# Side-chain changes in a minibinder against a plant glutathione S-transferase

The starting design was a 66-residue minibinder with no reliably predicted position on its target, a glutathione S-transferase from flowering plants (Mesangiospermae). All structures and effects on binding described here were computed, not measured.

Target sequence: MGVRVALHLKGVVDYDFLQERLGEKSQLLLESNPVYKKIPVLIHNHNPVCESMIIVEYADEAWAASGRAIRTADPYDRALHRFWAACIDDEVRVAPRSAAVKAETQEARAEAMEQSLAGLELLEESLAKLSKGRGFVGGDAMAYLDIALGCYLGWMKACETVIGHRFLDEEKTPLLVGWAERFCSHEAVKDWMPETDELLELAKVLQPKRKVSTAN

Starting binder sequence: MRIIIFDPVLDPDVDYAESYLTDPRGRRVRVRVPYSELRRSGRESLSEIARRYLREGREDYIVLLR

Predicted complex (target, then binder):
């Protein structure tokens, strides 16, 4: 989803979109990312580019003359945005999924939830400075960090539904709530956001075998 | 054009790839190509098959986009 957002922002509208089944990796995928054998992959002029945020930067560079700039002009701001993307990845991407999908005990769920909530509060405290008072981290337009964080909002929403608890909360994270609404409604994003029901069905497939509560 | 994106299957009933193209009249289209067609047509790329579907008027596989 982040790759398709980036292509949209660059005005790149013609492409082939291949979907990979879980556990059934195509030969093309294995040849294109032999190191980790993982998606997403962008193939441009026979050259594979791997890792979602690496692909986002590649698209900004390869189509620098078209669309909107994704990387901010200031080198310090770019470094800061990469820092936050790297620092908060566990709290935005991993911990919500662990709490809702992978946790086998209530204690493991609570620990993953606490990790995610603590990290989101840190990001909330920094958001006004990162966005310089504007609607996105990139200002009036979304940029690198907006894409890095925003692409997991659909999964976070699905995880909230499973566990019955909010990660983004209007009392504790009001700026992030407002930002998430702006990101999800953005014209470059809204057509690519997966439906919550689709993500919930996928989460059922990804869940570990559940222990019978009375027997295990 | 050789821009290909691999992404996870969200709907397990999906058995097709998608090509996003501009047709000869300048309209934006999405063409769905069954994976069985991709396997059978070992020489053609996804976009080549999709453009063939456009020429053949395979309307069941073609959606006009905004």
């Amino acid at each position: 989803m982040g790759v398709r957002v980036a292509l949209h922002l660059k005005g790149v509208v013609d492409y082939d979109f291949l979907q990979e089944r879980l556990g059934e990796k195509s030969q093309l995928l294995l040849e294109s990312n032999p190191v980790y054998k993982k998606i997403p992959v962008l193939i441009h002029n026979h050259n594979p580019v791997c890792e979602s945020m690496i692909i986002v930067e590649y698209a900004d560079e390869a189509w620098a003359a078209s669309g909107r700039a994704i990387r901010t002009a200031d080198p310090y701001d770019r470094a800061l945005h990469r820092f936050w993307a790297a620092c908060i990845d566990d709290e935005v991407r991993v911990a919500p999924r662990s709490a809702a999908v992978k946790a086998e005990t209530q204690e493991a769920r609570a620990e993953a939830m606490e990790q995610s909530l603590a990290g989101l509060e840190l990001l909330e405290e920094s958001l006004a400075k990162l966005s310089k008072g504007r609607g996105f981290v990139g200002g009036d337009a979304m940029a690198y960090l907006d894409i890095a964080l925003g692409c997991y909002l659909g999964w976070m929403k699905a995880c909230e539904t499973v566990i019955g608890h909010r990660f983004l909360d209007e009392e504790k994270t009001p700026l992030l709530v407002g930002w998430a609404e702006r990101f999800c409604s953005h014209e470059a994003v809204k057509d690519w956001m997966p439906e919550t029901d689709e993500l919930l069905e996928l989460a059922k497939v990804l869940q570990p075998k559940r222990k019978v509560s009375t027997a295990n | 054009m050789r821009i290909i994106i691999f992404d996870p299957v969200l709907d397990p009933d999906v058995d097709y790839a998608e090509s996003y193209l501009t047709d000869p009249r300048g309209r934006r289209v999405r063409v769905r190509v069954p994976y069985s067609e991709l396997r059978r047509s070992g020489r053609e790329s996804l976009s080549e098959i999709a453009r063939r579907y456009l020429r053949e008027g395979r309307e069941d596989y073609i959606v006009l986009l905004r």

Each round applied several changes together to the incumbent, the best binder design up to that point.

## The binder's strands and loops

Round 1 combined P8R, T22K and R28E, in the binder's first, second and third strands respectively. As throughout the starting design, the original residues had no assignable contacts. By the model's reckoning, the variant was a weaker binder than the incumbent. It too lacked a dependable pose, leaving the loss unexplained.

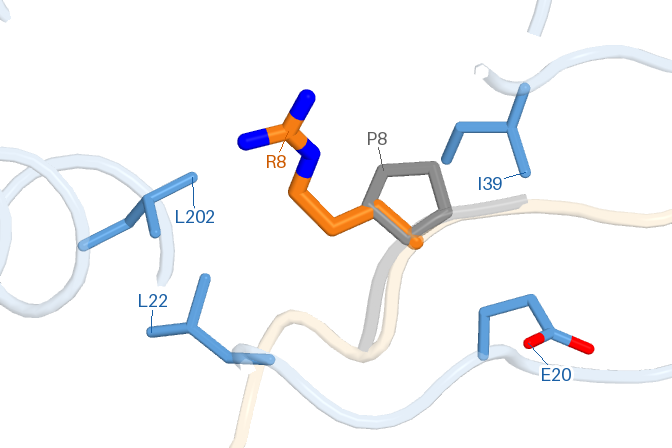
P8R near target Glu20, Leu22, Ile39 and Leu202, with the old side chain in gray, the new one in orange and target residues in blue. These views use one predicted model apiece and draw its polar contacts as dashes; the text counts only contacts that most of the models share.

Round 2 made P8V in the first strand, L10Y in the following loop and L21R in the second strand. Predicted engagement of the target persisted essentially unchanged, and the incumbent was retained. The variant could nevertheless be placed: Val8 lay against target Ile39 and Leu202, Tyr10 against target Pro194, Glu198, Leu199 and Leu202, and Arg21 grazed target Asp14 and Asp16. Plausible contacts thus did not guarantee a predicted gain.

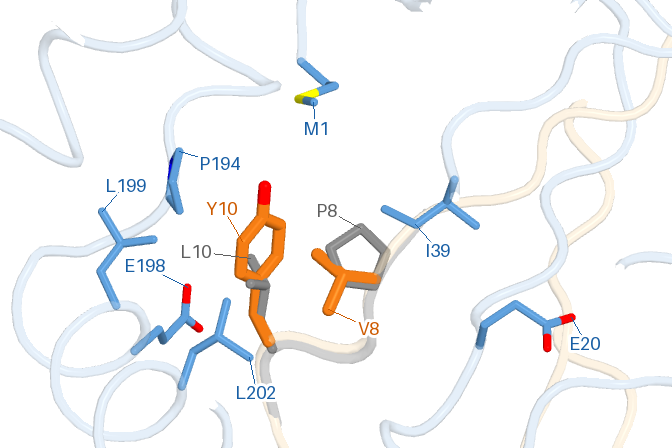
L10Y and P8V with target Ile39, Pro194, Glu198, Leu199 and Leu202.

Round 3 paired V14N, in a loop, with R28V, which removed a charge from the third strand. Here the changes lowered predicted binding, and no trustworthy pose emerged to show why.

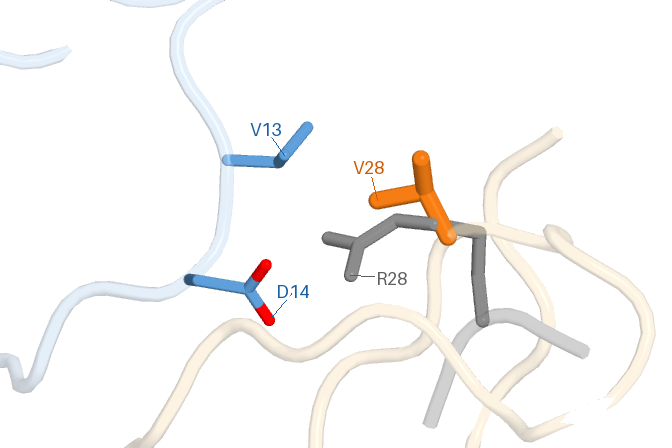
R28V beside target Val13 and Asp14.

Round 4 introduced L21Q in the second strand and S41L in the first helix. Modelled binding with this pair worsened, and the binder's placement remained uncertain.

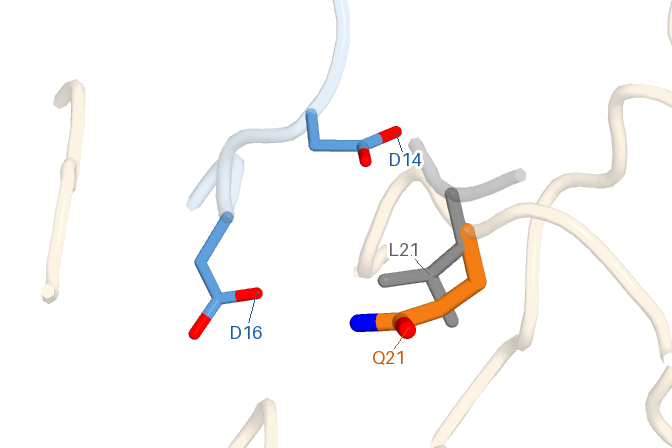
L21Q beside target Asp14 and Asp16.

Round 5 exchanged hydrophobic side chains for polar ones through I3N, in the first strand, and V14S. Set against the incumbent, the variant was predicted to bind more weakly. Lost nonpolar surface may have mattered, but there were no reliable contacts to support that reading.

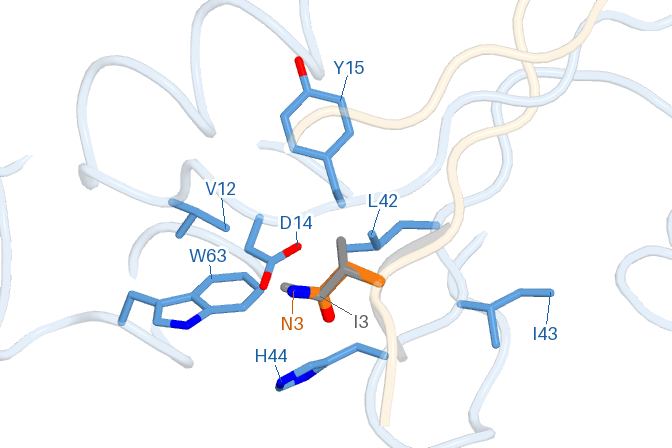
I3N among target Val12, Tyr15, Leu42 and Trp63.

Round 6 was more conservative, with I3M preserving hydrophobicity and R28K preserving charge. The model reckoned this variant a weaker binder than the incumbent. Its position was also unresolved, so no structural cause could be given.

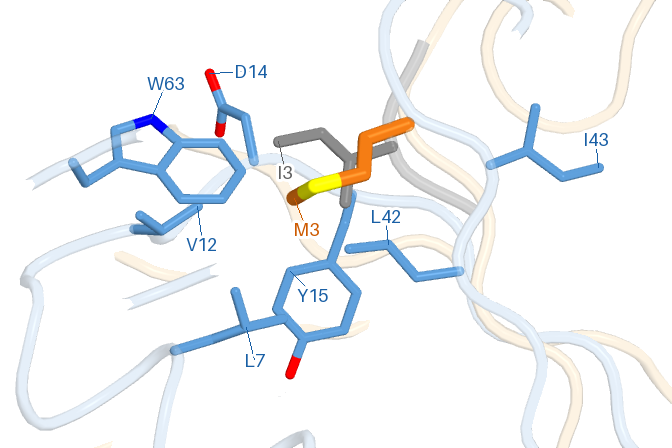
I3M among target Leu7, Val12, Tyr15, Leu42 and Trp63.

Round 7 placed a charge in the first strand with F6K and repeated L10Y. Computed engagement of the target waned. Unlike the variant of round 2, this one found no settled position, suggesting that Tyr10 was not enough to anchor the binder.

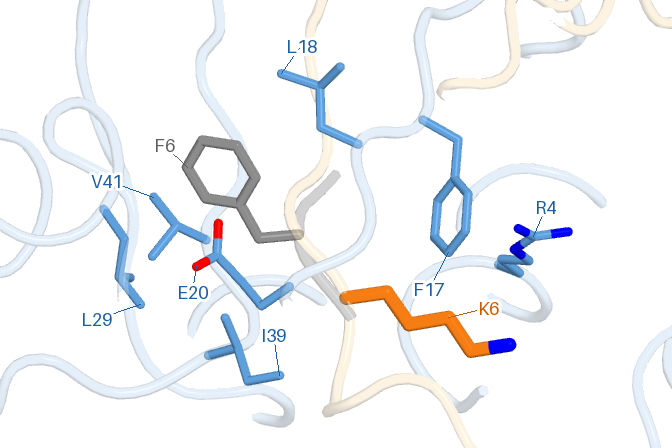
F6K with target Leu18, Glu20, Leu29, Ile39 and Val41.

Round 8 altered the first strand through F6L and P8Q, still on the unplaced starting design. Here the changes raised predicted binding greatly, and the variant became the incumbent. Leu6 nestled among target Leu18, Leu28, Leu29, Val41 and Ile43, its backbone hydrogen-bonded to that of Val41, while Gln8 rested against target Leu22 and Ile39. Leucine may have fitted this aliphatic patch better than a rigid ring, and removing proline freed a backbone amide, which generally favors strand pairing. The two contributions could not be separated.

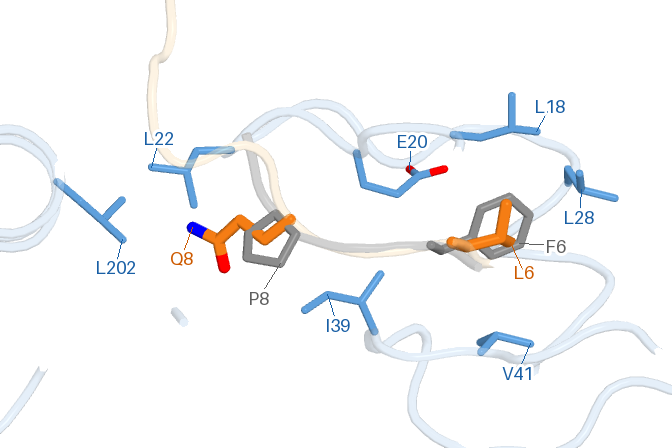
F6L and P8Q with target Leu18, Leu22, Leu28, Ile39 and Val41.

## Along the target strand and the Arg21 loop

Round 9 shortened two side chains with V9A and L46V. Binder Val9, in a loop, had touched target Gln19 and shared a backbone hydrogen bond with target Glu20; Leu46, in the second helix, had leaned on target Asp16. Predicted binding improved substantially, and both changes were carried forward. Ala9 kept those contacts and added target Arg21, while Val46 added target Leu18. Binder Gln8 also gained a hydrogen bond to the target's Glu20 backbone, and binder Val14 settled against target Arg21. The smaller side chains probably allowed a closer approach.

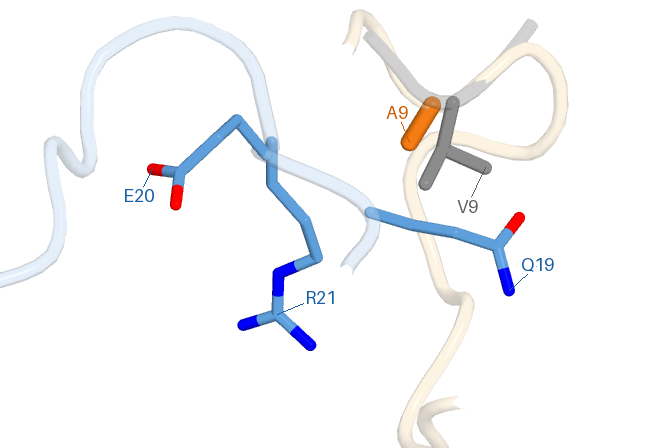
V9A beside target Gln19, Glu20 and Arg21.

Round 10 made A9N and V14E, at loop positions that both lay against target Gln19 and Arg21. Relative to the incumbent, the variant was predicted to bind far more weakly. Asn9 touched target Phe17 and Gln19 but lost the backbone bond to Glu20, as Gln8 lost its own bond there. Glu14 only brushed target Gln19 and Arg21, forming no salt bridge. The loop apparently relied on a close fit that larger polar groups disturbed.

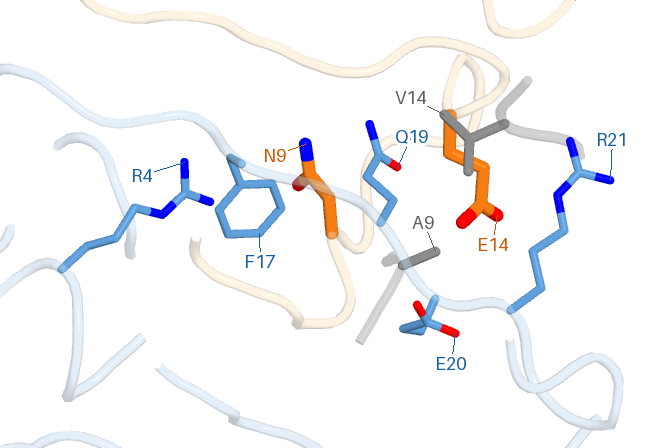
A9N and V14E with target Phe17, Gln19, Glu20 and Arg21.

Round 11 combined T22H and Y35E. Thr22 had scarcely reached target Asp14, and Tyr35, in the first helix, had hydrogen-bonded to the backbone of target Gln19. By the model's estimate, the variant was about as good a binder as the incumbent, which stayed. His22 formed a hydrogen bond with target Asp14 and Glu35 a salt bridge with target Arg21, but binder Arg28 lost its bonds to target Val13 and Asp14. Gains and losses seemed to cancel.

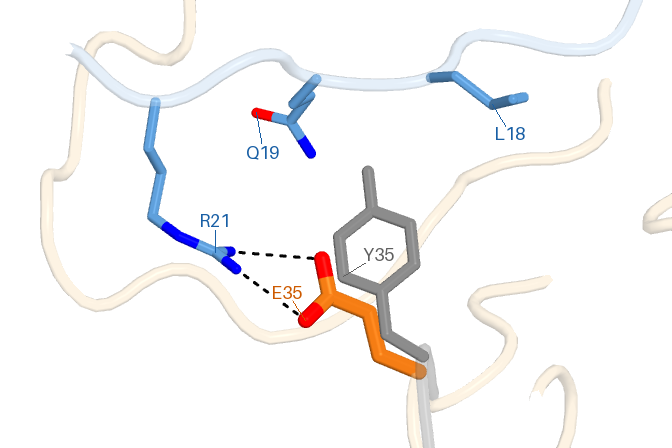
Y35E near target Leu18, Gln19 and Arg21.

## The first strand and its neighbours

Round 12 made I5V, L6F and L10P. Ile5 had lain among target Val3, Arg4, Leu7, Tyr15 and Phe17, Leu6 in the aliphatic patch, and Leu10 on target Pro194. Modelled engagement waned sharply. Val5 kept its backbone bonds but no longer reached target Arg4 or Leu7, Phe6 retained leucine's partners, and Pro10 added target Glu198. Binder Val14 also lost its packing against target Arg21. An underfilled site at position 5 was a plausible cause, although the ring or the stiffened loop may have contributed.

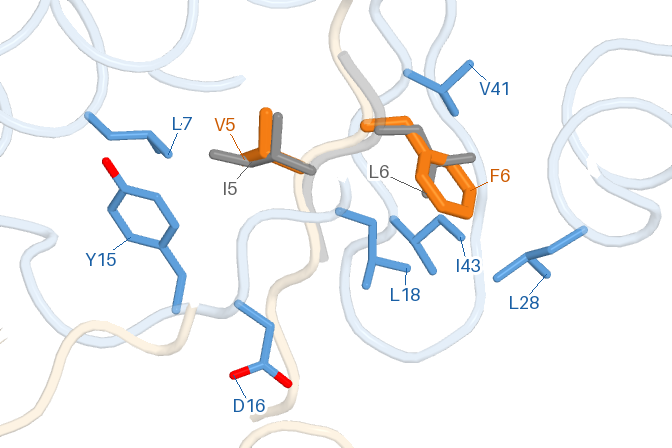
I5V and L6F with target Leu7, Tyr15, Leu18, Leu28 and Val41.

Round 13 put aromatic residues into the same hydrophobic sites with I5W and L6Y, alongside M1T, where Met1 had only skimmed target His44 and Asn45. Here the changes lowered computed binding. Thr1 met target His44, and Trp5 lost target Leu7. Tyr6 hydrogen-bonded to target Glu20 and Ser26 but gave up packing against Leu28 and Val41. Binder Asp7 and Val14 lost their packing against target Phe17 and Arg21 respectively, with Asp7 meeting target Pro40 instead. The bulkier rings may have shifted the strand.

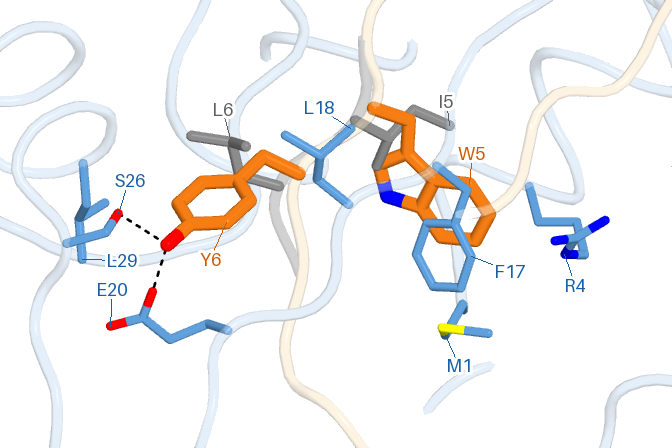
I5W and L6Y with target Arg4, Phe17, Leu18, Glu20 and Ser26.

Round 14 paired Y16F with V46E. Tyr16, in the second strand, had hydrogen-bonded through its backbone to target Gln19, and Val46 had sat against target Asp16 and Leu18. Predicted binding worsened severely, and the binder could no longer be placed with confidence. Since phenylalanine can make the same backbone bond, repulsion between Glu46 and target Asp16 seemed the likelier cause, though the missing hydroxyl could not be excluded.

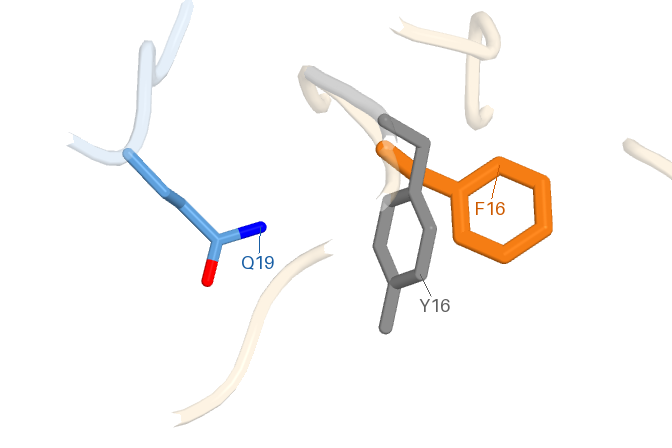
Y16F near target Gln19, with the variant laid onto the earlier design's pose.

Round 15 made the loop changes L10M and D13Q. Leu10 had touched target Pro194, and Asp13 had been at the fringe of target Arg21. Variant and incumbent were predicted to bind about equally, so the changes were not kept. Met10 contacted target Leu202 instead, and Gln13 remained marginal, suggesting that one hydrophobic contact had simply replaced another.

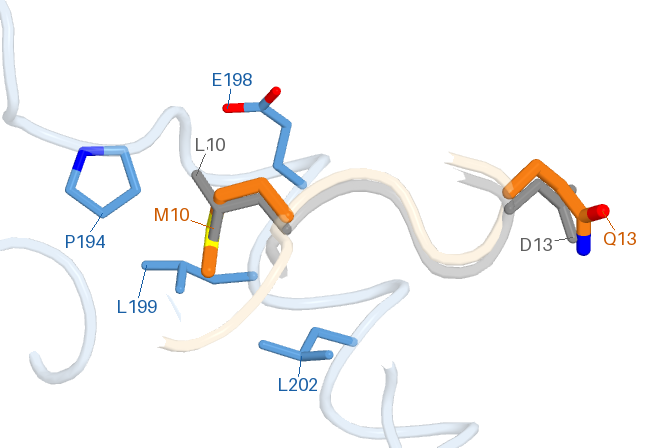
L10M and D13Q with target Pro194, Glu198, Leu199 and Leu202.

Round 16 introduced D7K and A9L. Asp7 had rested on target Phe17 and paired its backbone with Leu18 and Glu20, while Ala9 had adjoined target Gln19 and Arg21. By the model's reckoning, the variant was a much weaker binder than the incumbent. Both new residues preserved those contacts, but binder Ile4, Ile5 and Leu10 lost their packing against target Leu18, Arg4 and Pro194 respectively, and binder Asp11 approached the like-charged target Glu198. The longer side chains may have been accommodated at the expense of the fit elsewhere.

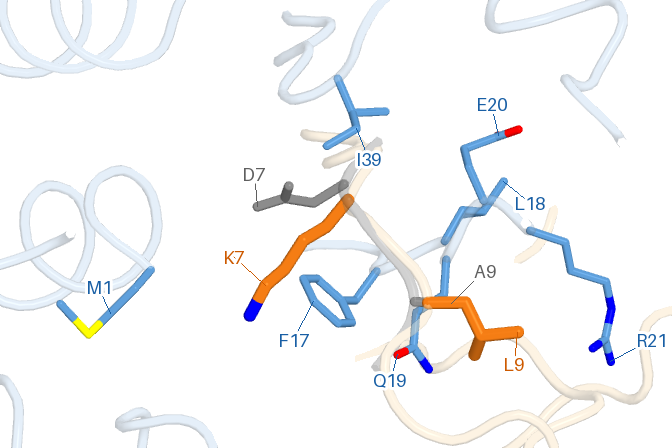
D7K and A9L with target Phe17, Leu18, Gln19, Glu20 and Arg21.

Round 17 restored two starting residues through L6F and Q8P. Leu6 had occupied the aliphatic patch, and Gln8 had touched target Ile39 and bonded to the Glu20 backbone. Predicted engagement fell steeply. Phe6 traded target Leu29 for Ile43, and Pro8 kept Ile39 but lost the hydrogen bond, as expected of a residue with no donor. Binder Ile5, Val14 and Tyr16 also lost interactions. This mirrored round 8, again without distinguishing the two positions.

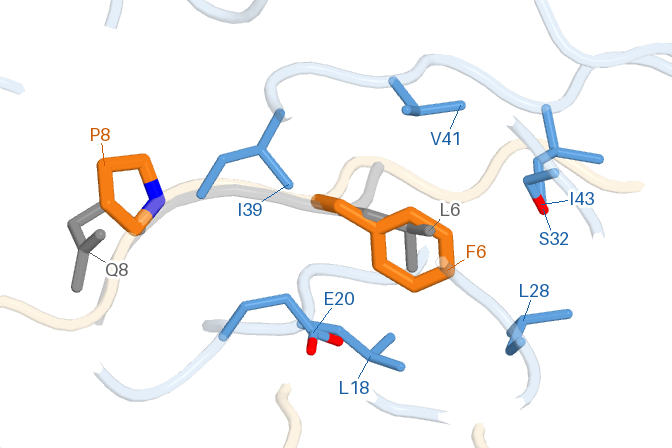
L6F and Q8P with target Leu18, Glu20, Leu28, Ile39, Val41 and Ile43.

## The amino terminus and the periphery

Round 18 combined M1Q, D13R and S36A. Met1 had made glancing contact with target His44 and Asn45, as had Asp13 with target Arg21, while Ser36, in the first helix, had no consistent partner. Here the changes raised predicted binding, and the variant became the incumbent. Gln1 lay against target His44 and Trp63 and hydrogen-bonded to both. The backbone of binder Arg2 gained a bond to target Asn45, and Leu6 regained target Ile43. Neither Arg13 nor Ala36 touched the target steadily, so the glutamine amide probably helped by securing the terminus, although it was not tested alone.

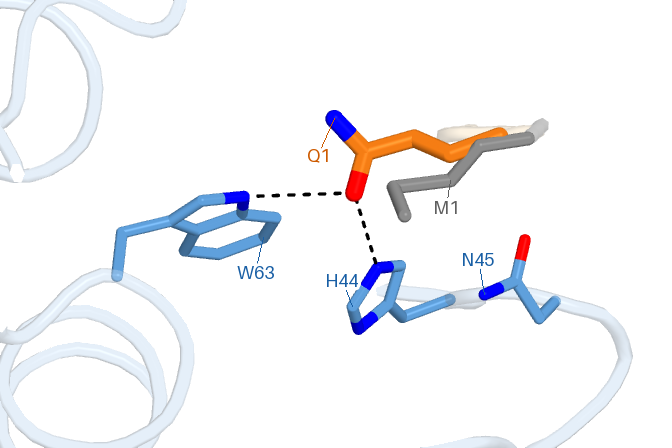
M1Q beside target His44, Asn45 and Trp63.

## The assembled interface

The round 18 variant was the best overall and was predicted to bind far better than the starting design. It carried M1Q, F6L, P8Q, V9A, D13R, S36A and L46V.

Final binder sequence: QRIIILDQALDPRVDYAESYLTDPRGRRVRVRVPYAELRRSGRESVSEIARRYLREGREDYIVLLR

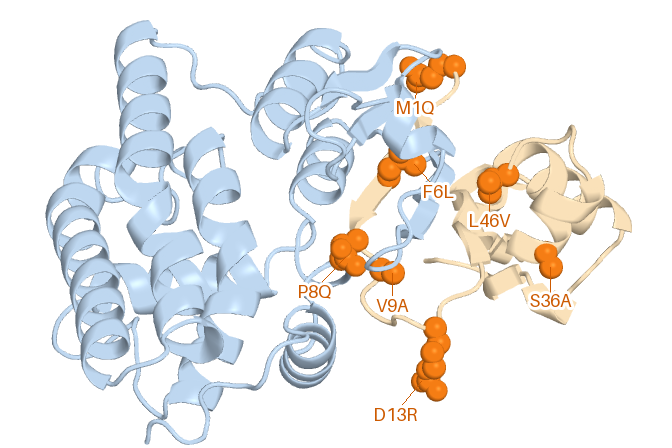
The whole final complex, with the target in pale blue, the binder in pale orange and side chains that differ from the start as orange spheres.

The predictions favored an interface built on backbone pairing. The binder's first strand hydrogen-bonded to target Asp16, Leu18 and Glu20 on one side and Val41 and Ile43 on the other, while binder Glu18 and Tyr20 paired with target Phe17 and Tyr15. Aliphatic side chains at binder positions 3 to 6 supplied the hydrophobic core, with isoleucine preferred at 5 and leucine at 6. Around it, the predictions favored hydrogen-bonding glutamines at 1 and 8, a small alanine at 9 and compact valines at 14 and 46. Positions 10, 13, 22 and 35 appeared to tolerate some variation.

Because changes always came in groups, the features to avoid remained inferences. The predictions disfavored a shorter or much bulkier residue at 5, aromatic rings at 6, proline at 8, larger side chains at 9, polar replacements at 14, and a negative charge at 46 facing target Asp16.